# Side-chain requirements of a minibinder against Helicobacter pylori ribonuclease 3

The site on the RNase III domain of Helicobacter pylori ribonuclease 3 is a largely helical surface of aliphatic and aromatic side chains, interspersed with lysines and serines. A binder must cover the nonpolar parts closely without stranding polar groups away from water. All structures and binding effects described here are computed, and none has been tested experimentally.

Target sequence: YLTLEKALGYSFKDKRLLEQALTHKSCKLALNNERLEFLGDAVLGLVIGELLYHKFYQYDEGKLSKLRASIVSAHGFTKLAKAIALQDYLRVSSSEEISNGREKPSILSSAFEALMAGVYLEAG

Starting binder sequence: HAFLAVRPMFGLRVAIEEMEDPEPEDTDAYKDAIQEYSADTGMSEAEFERLARRVRERIRERRARR

Modelled complex:
Amino acid sequence: YLTLEKALGYSFKDKRLLEQALTHKSCKLALNNERLEFLGDAVLGLVIGELLYHKFYQYDEGKLSKLRASIVSAHGFTKLAKAIALQDYLRVSSSEEISNGREKPSILSSAFEALMAGVYLEAG
Amino acid sequence: HAFLAVRPMFGLRVAIEEMEDPEPEDTDAYKDAIQEYSADTGMSEAEFERLARRVRERIRERRARR
């Protein structure tokens, strides 16, 4: 995990939280990243929305909404996940491994949101 | 504080500050720059700010040719 945390610029105090964020529901474990993804979606939407609100103070709601959607789309978070090589650290089932699940945009985007939720919970 | 300082979030903040009247496709160019920044842990914040400015300039040039 050192390489991932270096690319992220954050070292988890509780490595089990990091492991949970990296655990796809296909593993059928008691803890997976679904609840962290839920929180991460909300936190990232708020933070990105706030940044856009202040930068583009002249944009109406429709324009702000469209721009935020392009940033927080599943495609958009997939690029950020690949930027830190998140696909290399995902825990997925053997069925997902065979179907190349580590490269699936939906799985990568969910793990990125979950990872950022983990950072939020520890660091505020 | 620390959430906003992690490399992907710093990258997003700088990218948004550099955007000029962005189209949806422009956001991908900035995300590519964030990908480069995150992959190169030796790249400083100042170096990323310069990279983001270059992305803005390339977008301006592309628009001027339309």
């Amino acid at each position: 995990y050192l390489t991932l945390e270096k690319a992220l610029g954050y070292s988890f105090k509780d490595k089990r939280l990091l492991e949970q964020a990296l655990t796809h529901k296909s593993c059928k474990l008691a803890l997976n990243n679904e609840r962290l993804e839920f929180l991460g979606d909300a936190v990232l939407g708020l933070v990105i929305g706030e940044l856009l609100y202040h930068k583009f103070y002249q944009y109406d709601e429709g324009k702000l909404s469209k721009l935020r959607a392009s940033i927080v789309s599943a495609h958009g978070f997939t690029k950020l996940a690949k930027a830190i090589a998140l696909q290399d650290y995902l825990r997925v089932s053997s069925s997902e491994e065979i179907s190349n699940g580590r490269e699936k945009p939906s799985i990568l985007s969910s793990a990125f949101e979950a990872l950022m939720a983990g950072v939020y919970l520890e660091a505020g | 504080h620390a959430f906003l300082a992690v490399r992907p979030m710093f990258g997003l903040r700088v990218a948004i500050e550099e955007m000029e009247d962005p189209e949806p496709e422009d956001t991908d160019a900035y995300k590519d720059a964030i990908q480069e920044y995150s992959a190169d842990t030796g790249m400083s914040e100042a170096e990323f700010e310069r990279l983001a400015r270059r992305v803005r300039e390339r977008i301006r040039e592309r628009r001027a040719r339309r």

The 66-residue minibinder meets the target through two helices and their flanking loops.

Round 1. There is reason to expect that F3Y makes binding much weaker. In the binder's N-terminal loop, Phe3 rests against target Val43, Met116, Val119 and Tyr120. The tyrosine variant cannot be placed reliably, perhaps because its hydroxyl suits this nonpolar patch poorly. Phe3 stays.

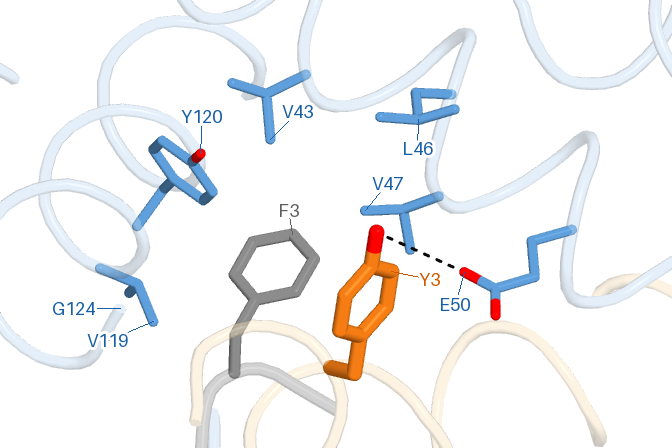
F3Y near target Val43, Val119 and Tyr120, with the old side chain gray, the new one orange and target residues blue. Here and below, any dashes link polar atoms that lie close in one sampled model; the discussion ignores those that don't recur across predictions.

Round 2. If T27K goes ahead, the best design so far is predicted to remain by far the better binder. Thr27, in the binder's second helix, contacts target Ile71. Lysine leaves the binding geometry uncertain, plausibly because it brings charge against hydrocarbon, and is dropped.

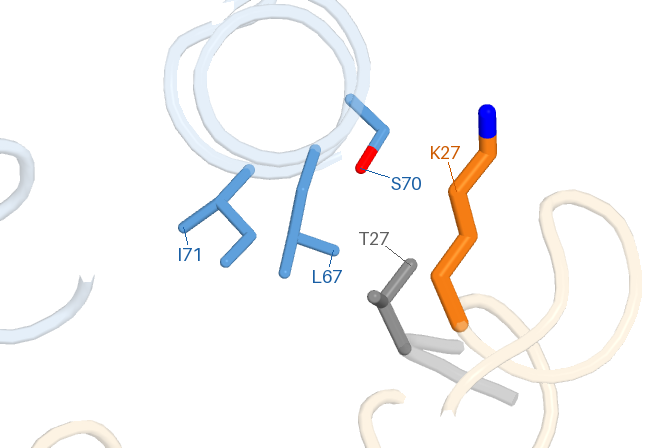
T27K with target Leu67, Ser70 and Ile71.

Round 3. The F3W variant, set against the best design so far, is a much weaker binder in the prediction. No dependable arrangement replaces the contacts of binder Phe3, which is retained. The larger indole may not fit among target Val43, Met116, Val119 and Tyr120.

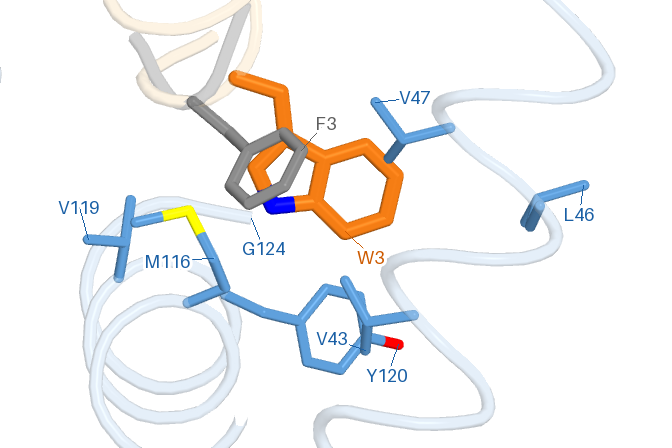
F3W with target Val43, Met116, Val119 and Tyr120.

Round 4. If the binder undergoes S38F, its complex is expected to form about as readily. Ser38, in the second binder helix, touches target Ala83, whereas phenylalanine reaches Leu80, Ile84 and Phe112. Losses elsewhere, including binder Pro8's contact with that same Phe112, may offset the gain. Serine remains.

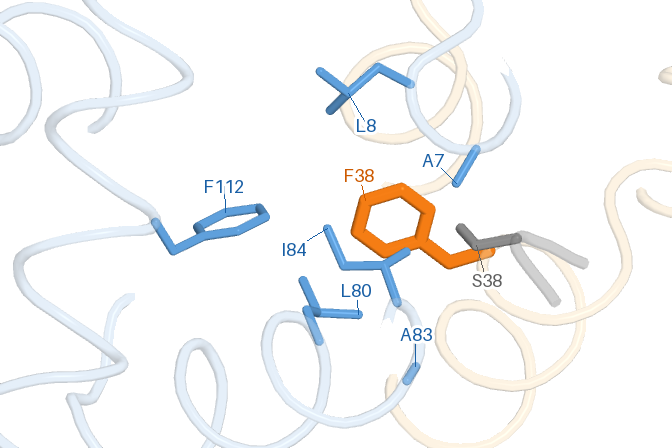
S38F with target Leu80, Ala83, Ile84 and Phe112.

Round 5. When T27I is introduced, predicted binding improves. Binder Thr27 touches target Ile71, while isoleucine lies against Leu67 and Ser70. It keeps threonine's branched shape but replaces the hydroxyl with hydrocarbon, which probably suits this mostly nonpolar surface. T27I is carried forward.

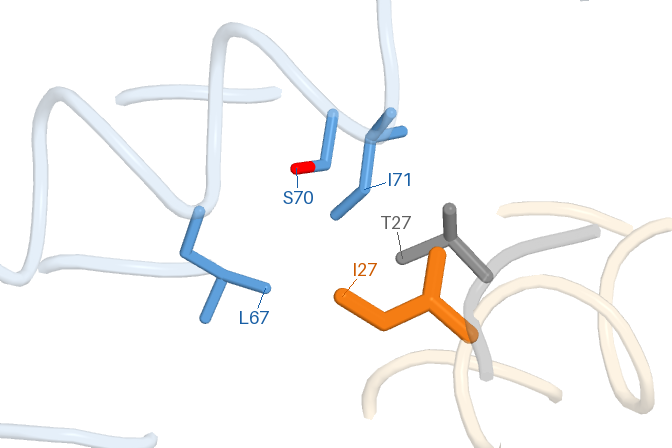
T27I with target Leu67, Ser70 and Ile71.

Round 6. The F3H mutation compromises predicted affinity. Histidine keeps contact with target Val119 and Tyr120 and hydrogen-bonds to the Gly124 backbone, but gives up Val43 and Met116. The new bond apparently cannot repay the lost nonpolar packing, and binder Phe3 stays.

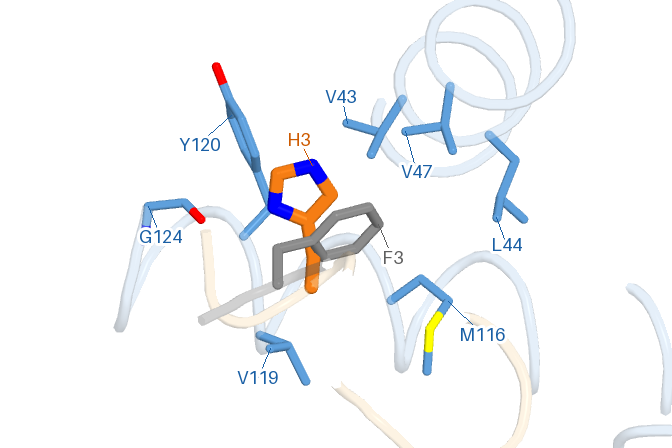
F3H with target Val43, Met116, Val119, Tyr120 and Gly124.

Round 7. There is reason to expect that D21Y makes binding weaker. Asp21, in the loop between the binder helices, hydrogen-bonds to target Tyr59; tyrosine only grazes Phe56, Gln58 and Tyr59. A bulky ring that finds so little packing may be a liability. Aspartate is kept.

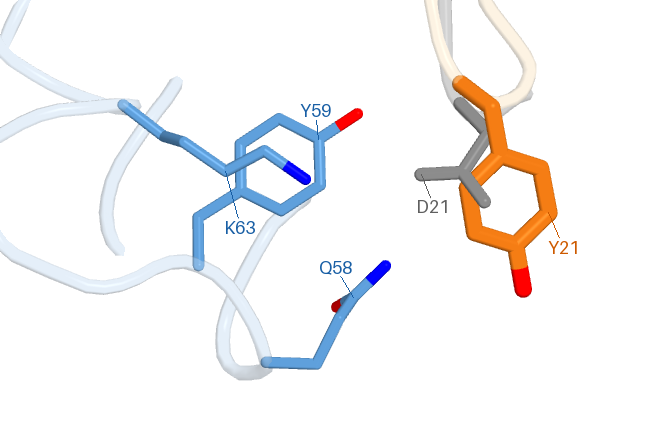
D21Y with target Gln58, Tyr59 and Lys63.

Round 8. If M9F goes ahead, the best design so far is predicted to remain the better binder. Met9, in the first binder helix, contacts target Leu44, Val47 and Met116; phenylalanine exchanges Met116 for Leu51. The flexible methionine, which is retained, may follow this surface better than a rigid ring.

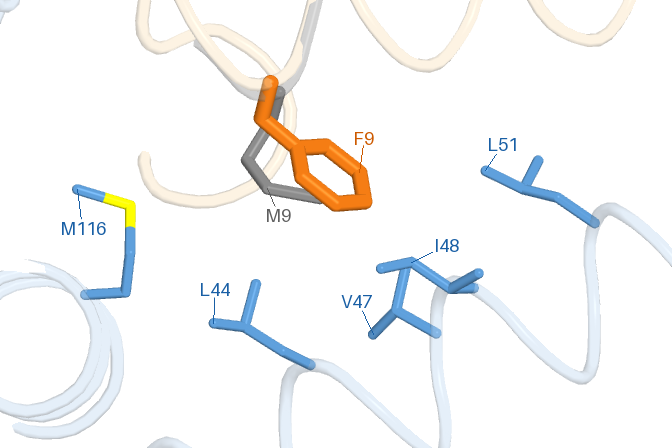
M9F with target Leu44, Val47, Leu51 and Met116.

Round 9. The S38L variant, set against the best design so far, is modelled as a stronger binder. Binder Ser38 now only skims the target, whereas leucine settles against target Leu80 and Ile84. It probably supplies nonpolar contact without intruding on neighbouring packing, as phenylalanine may do. S38L is carried forward.

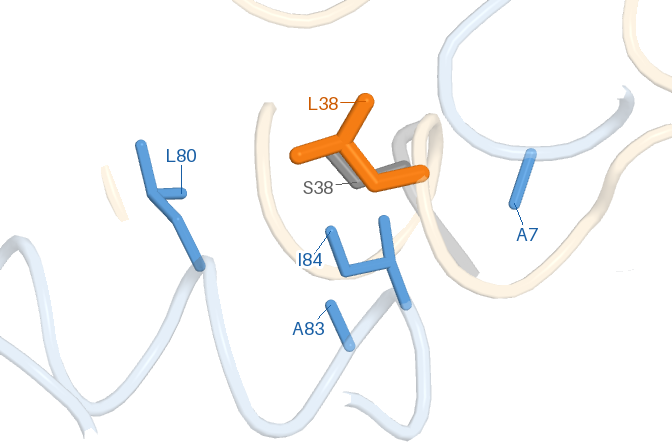
S38L with target Ala7, Leu80, Ala83 and Ile84.

Round 10. If the binder undergoes L38H, its complex is expected to form far less readily. Histidine still meets target Leu80 and Ile84, so the likely cost is burying a polar ring against hydrocarbon. Binder Lys31 also loses its hydrogen bond to the target Ile71 backbone. Leucine stays.

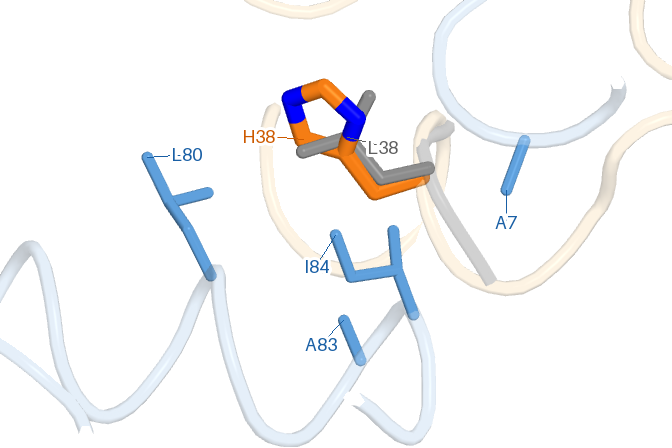
L38H with target Ala7, Leu80, Ala83 and Ile84.

Round 11. When D21S is introduced, predicted binding is essentially unchanged. Serine merely brushes target Phe56 and Tyr59, without aspartate's hydrogen bond. That bond therefore seems dispensable, and the penalty of D21Y more likely reflects tyrosine's bulk. Binder Asp21 remains.

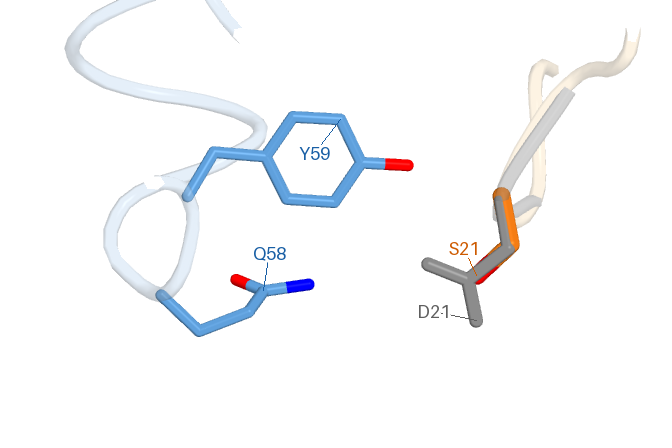
D21S with target Gln58 and Tyr59.

Round 12. The K31H mutation boosts predicted affinity. At this position in the second binder helix, histidine preserves contact with target Ile71 and Gly76 and the hydrogen bond to the Ile71 backbone, but loses lysine's bonds to Ser70 and Ser73. Binder Leu12 and Ile16 gain contact with target Ile48, and binder Ile27 with target Ile71. Closer packing, or less positive charge near target Lys79, may explain the gain. K31H is carried forward.

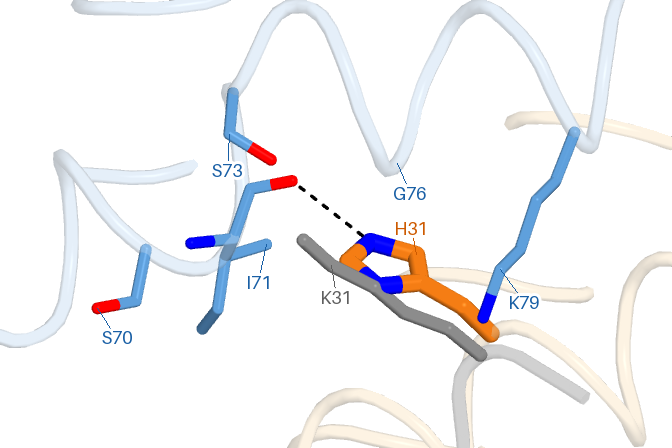
K31H with target Ser70, Ile71, Ser73, Gly76 and Lys79.

Round 13. There is reason to expect that R7K makes binding neither stronger nor weaker. In the first binder helix, lysine loses arginine's hydrogen bond to the target Ala7 backbone but still contacts Leu8 and Gly9. The main-chain bond to Leu8 survives, which may explain the tolerance. Arginine stays.

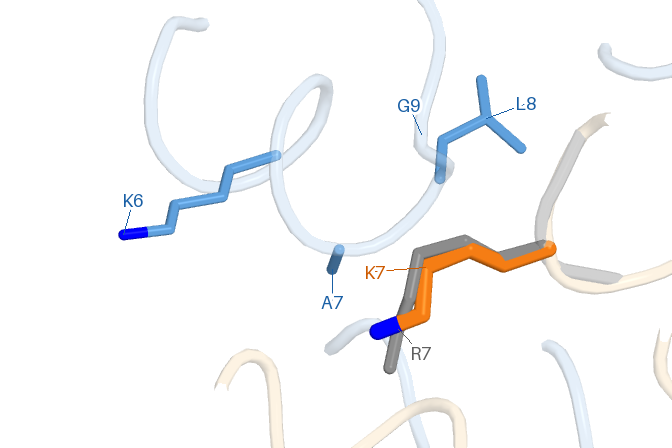
R7K with target Ala7, Leu8 and Gly9.

Round 14. If I34L goes ahead, the variant is predicted to match the best design so far. Both isomers reach target Leu80 from the second binder helix, suggesting that their different branching matters little. Isoleucine is retained.

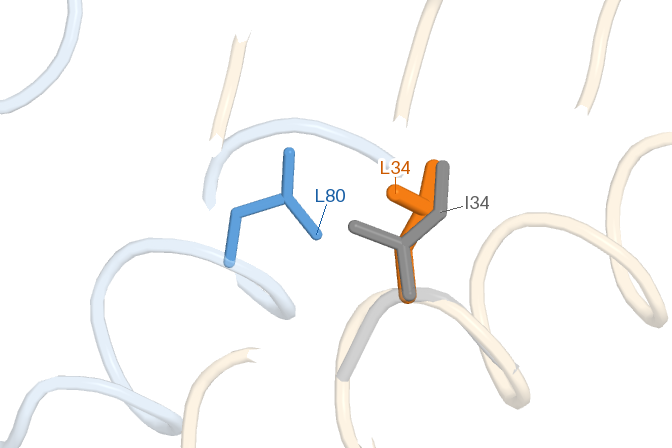
I34L with target Leu80.

Round 15. The V6S variant is modelled as an equivalent binder. Val6, in the binder's N-terminal loop, leans on target Tyr10 and Val119, while serine only grazes Leu8, Gly9 and Met116. Binder Ala2 picks up the Tyr10 contact, possibly compensating. Valine stays.

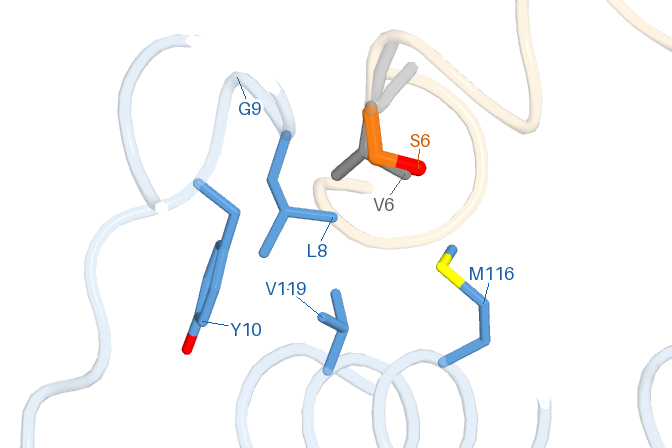
V6S with target Leu8, Tyr10, Met116 and Val119.

Round 16. If the binder undergoes F3E/I16Y, its complex is expected to form less readily. Glutamate makes no lasting contact, and binder Leu4 takes over part of the patch that Phe3 covered. In the first binder helix, Tyr16 keeps target Leu52 and Ile71, trades Ile48 and Leu51 for Phe56 and Leu67, and hydrogen-bonds to Ser70. Losing phenylalanine is a plausible cause, but the two effects cannot be separated. Neither mutation is kept.

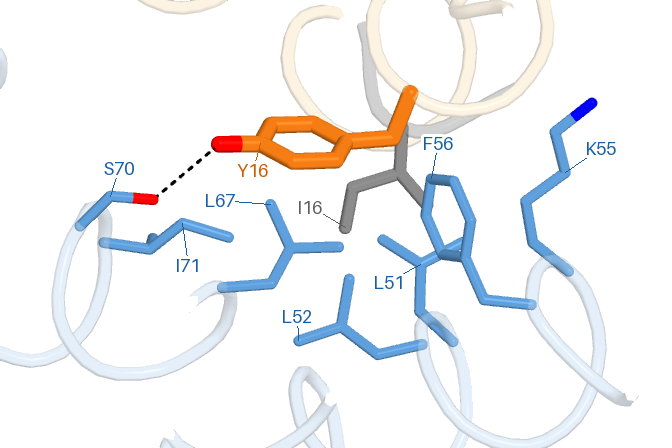
I16Y with target Leu52, Phe56, Leu67, Ser70 and Ile71.

Round 17. When I27K is introduced, predicted binding is greatly weakened. Binder Ile27 covers target Leu67, Ser70 and Ile71, whereas the lysine variant has no trustworthy placement. As with T27K, charge seems poorly tolerated here, and isoleucine stays.

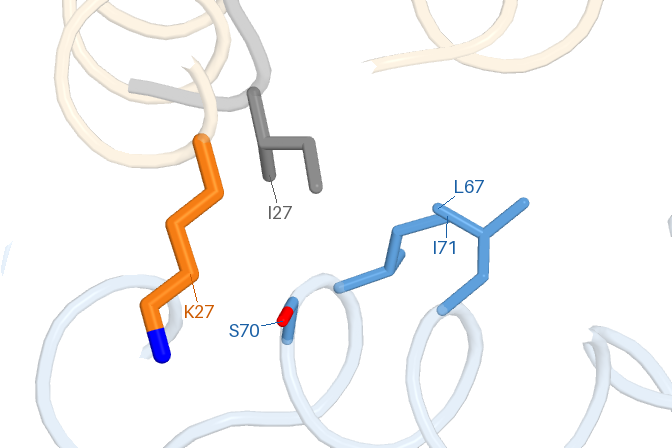
I27K laid onto the earlier design's pose, with target Leu67, Ser70 and Ile71.

Round 18. The H1S/Q35A double mutation boosts predicted affinity. Binder His1 hardly reaches target Gly124, but serine hydrogen-bonds to its backbone, while binder Phe3 loses its own bond there. In the second binder helix, Gln35 contacts target Lys79 and Ala83 and bonds to the Lys79 backbone; alanine only skims this region. Binder Ala2 and Ala39 gain contact with target Ala123 and Ala83, respectively. The contacts do not clearly explain the improvement, and neither mutation can be credited alone. Both are kept.

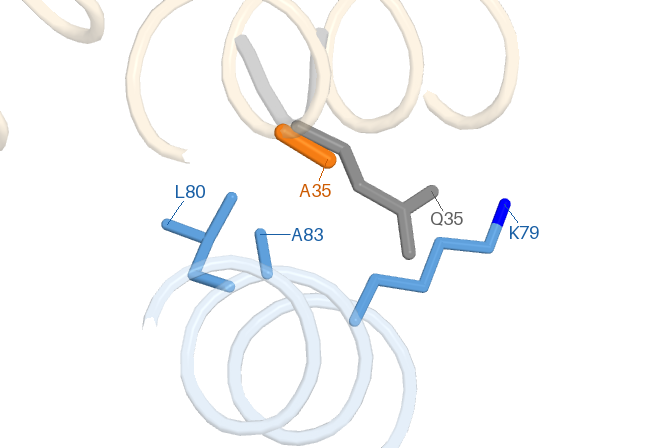
Q35A with target Lys79, Leu80 and Ala83.

The best design overall carries H1S/T27I/K31H/Q35A/S38L. Its interface is modelled with confidence, and it is predicted to bind far better than the start.

Final binder sequence: SAFLAVRPMFGLRVAIEEMEDPEPEDIDAYHDAIAEYLADTGMSEAEFERLARRVRERIRERRARR

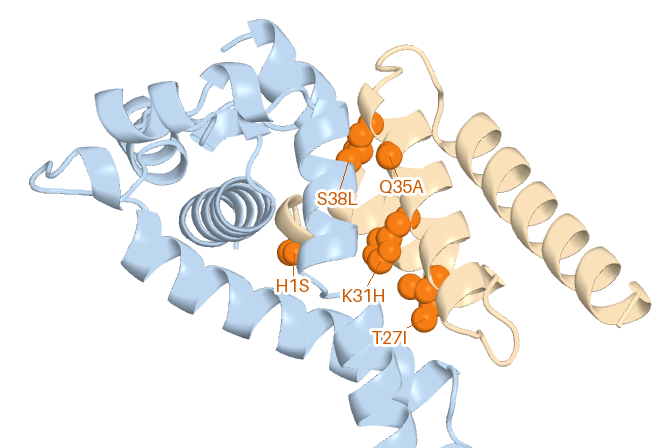
The final complex, with the target pale blue, the binder pale orange and side chains that differ from the start as orange spheres.

Against this target, the predictions favor nonpolar side chains of well-matched size. They prefer binder Phe3 on target Val43, Met116, Val119 and Tyr120; binder Met9 on target Leu44, Val47 and Met116; binder Ile27 on target Leu67, Ser70 and Ile71; and binder Leu38 on target Leu80 and Ile84. They also favor histidine over lysine at binder position 31, and Ser1 with Ala35 as a pair. Binder Pro8 and Ile16 add packing, and Asp28 and Asp32 form salt bridges with target Lys79, although no variant isolates these contributions.

The models tolerate serine at binder positions 6 and 21, lysine at 7 and leucine at 34. They disfavor lysine at 27, histidine at 38, phenylalanine at 9, tyrosine at 21, and every other aromatic ring tried in place of Phe3.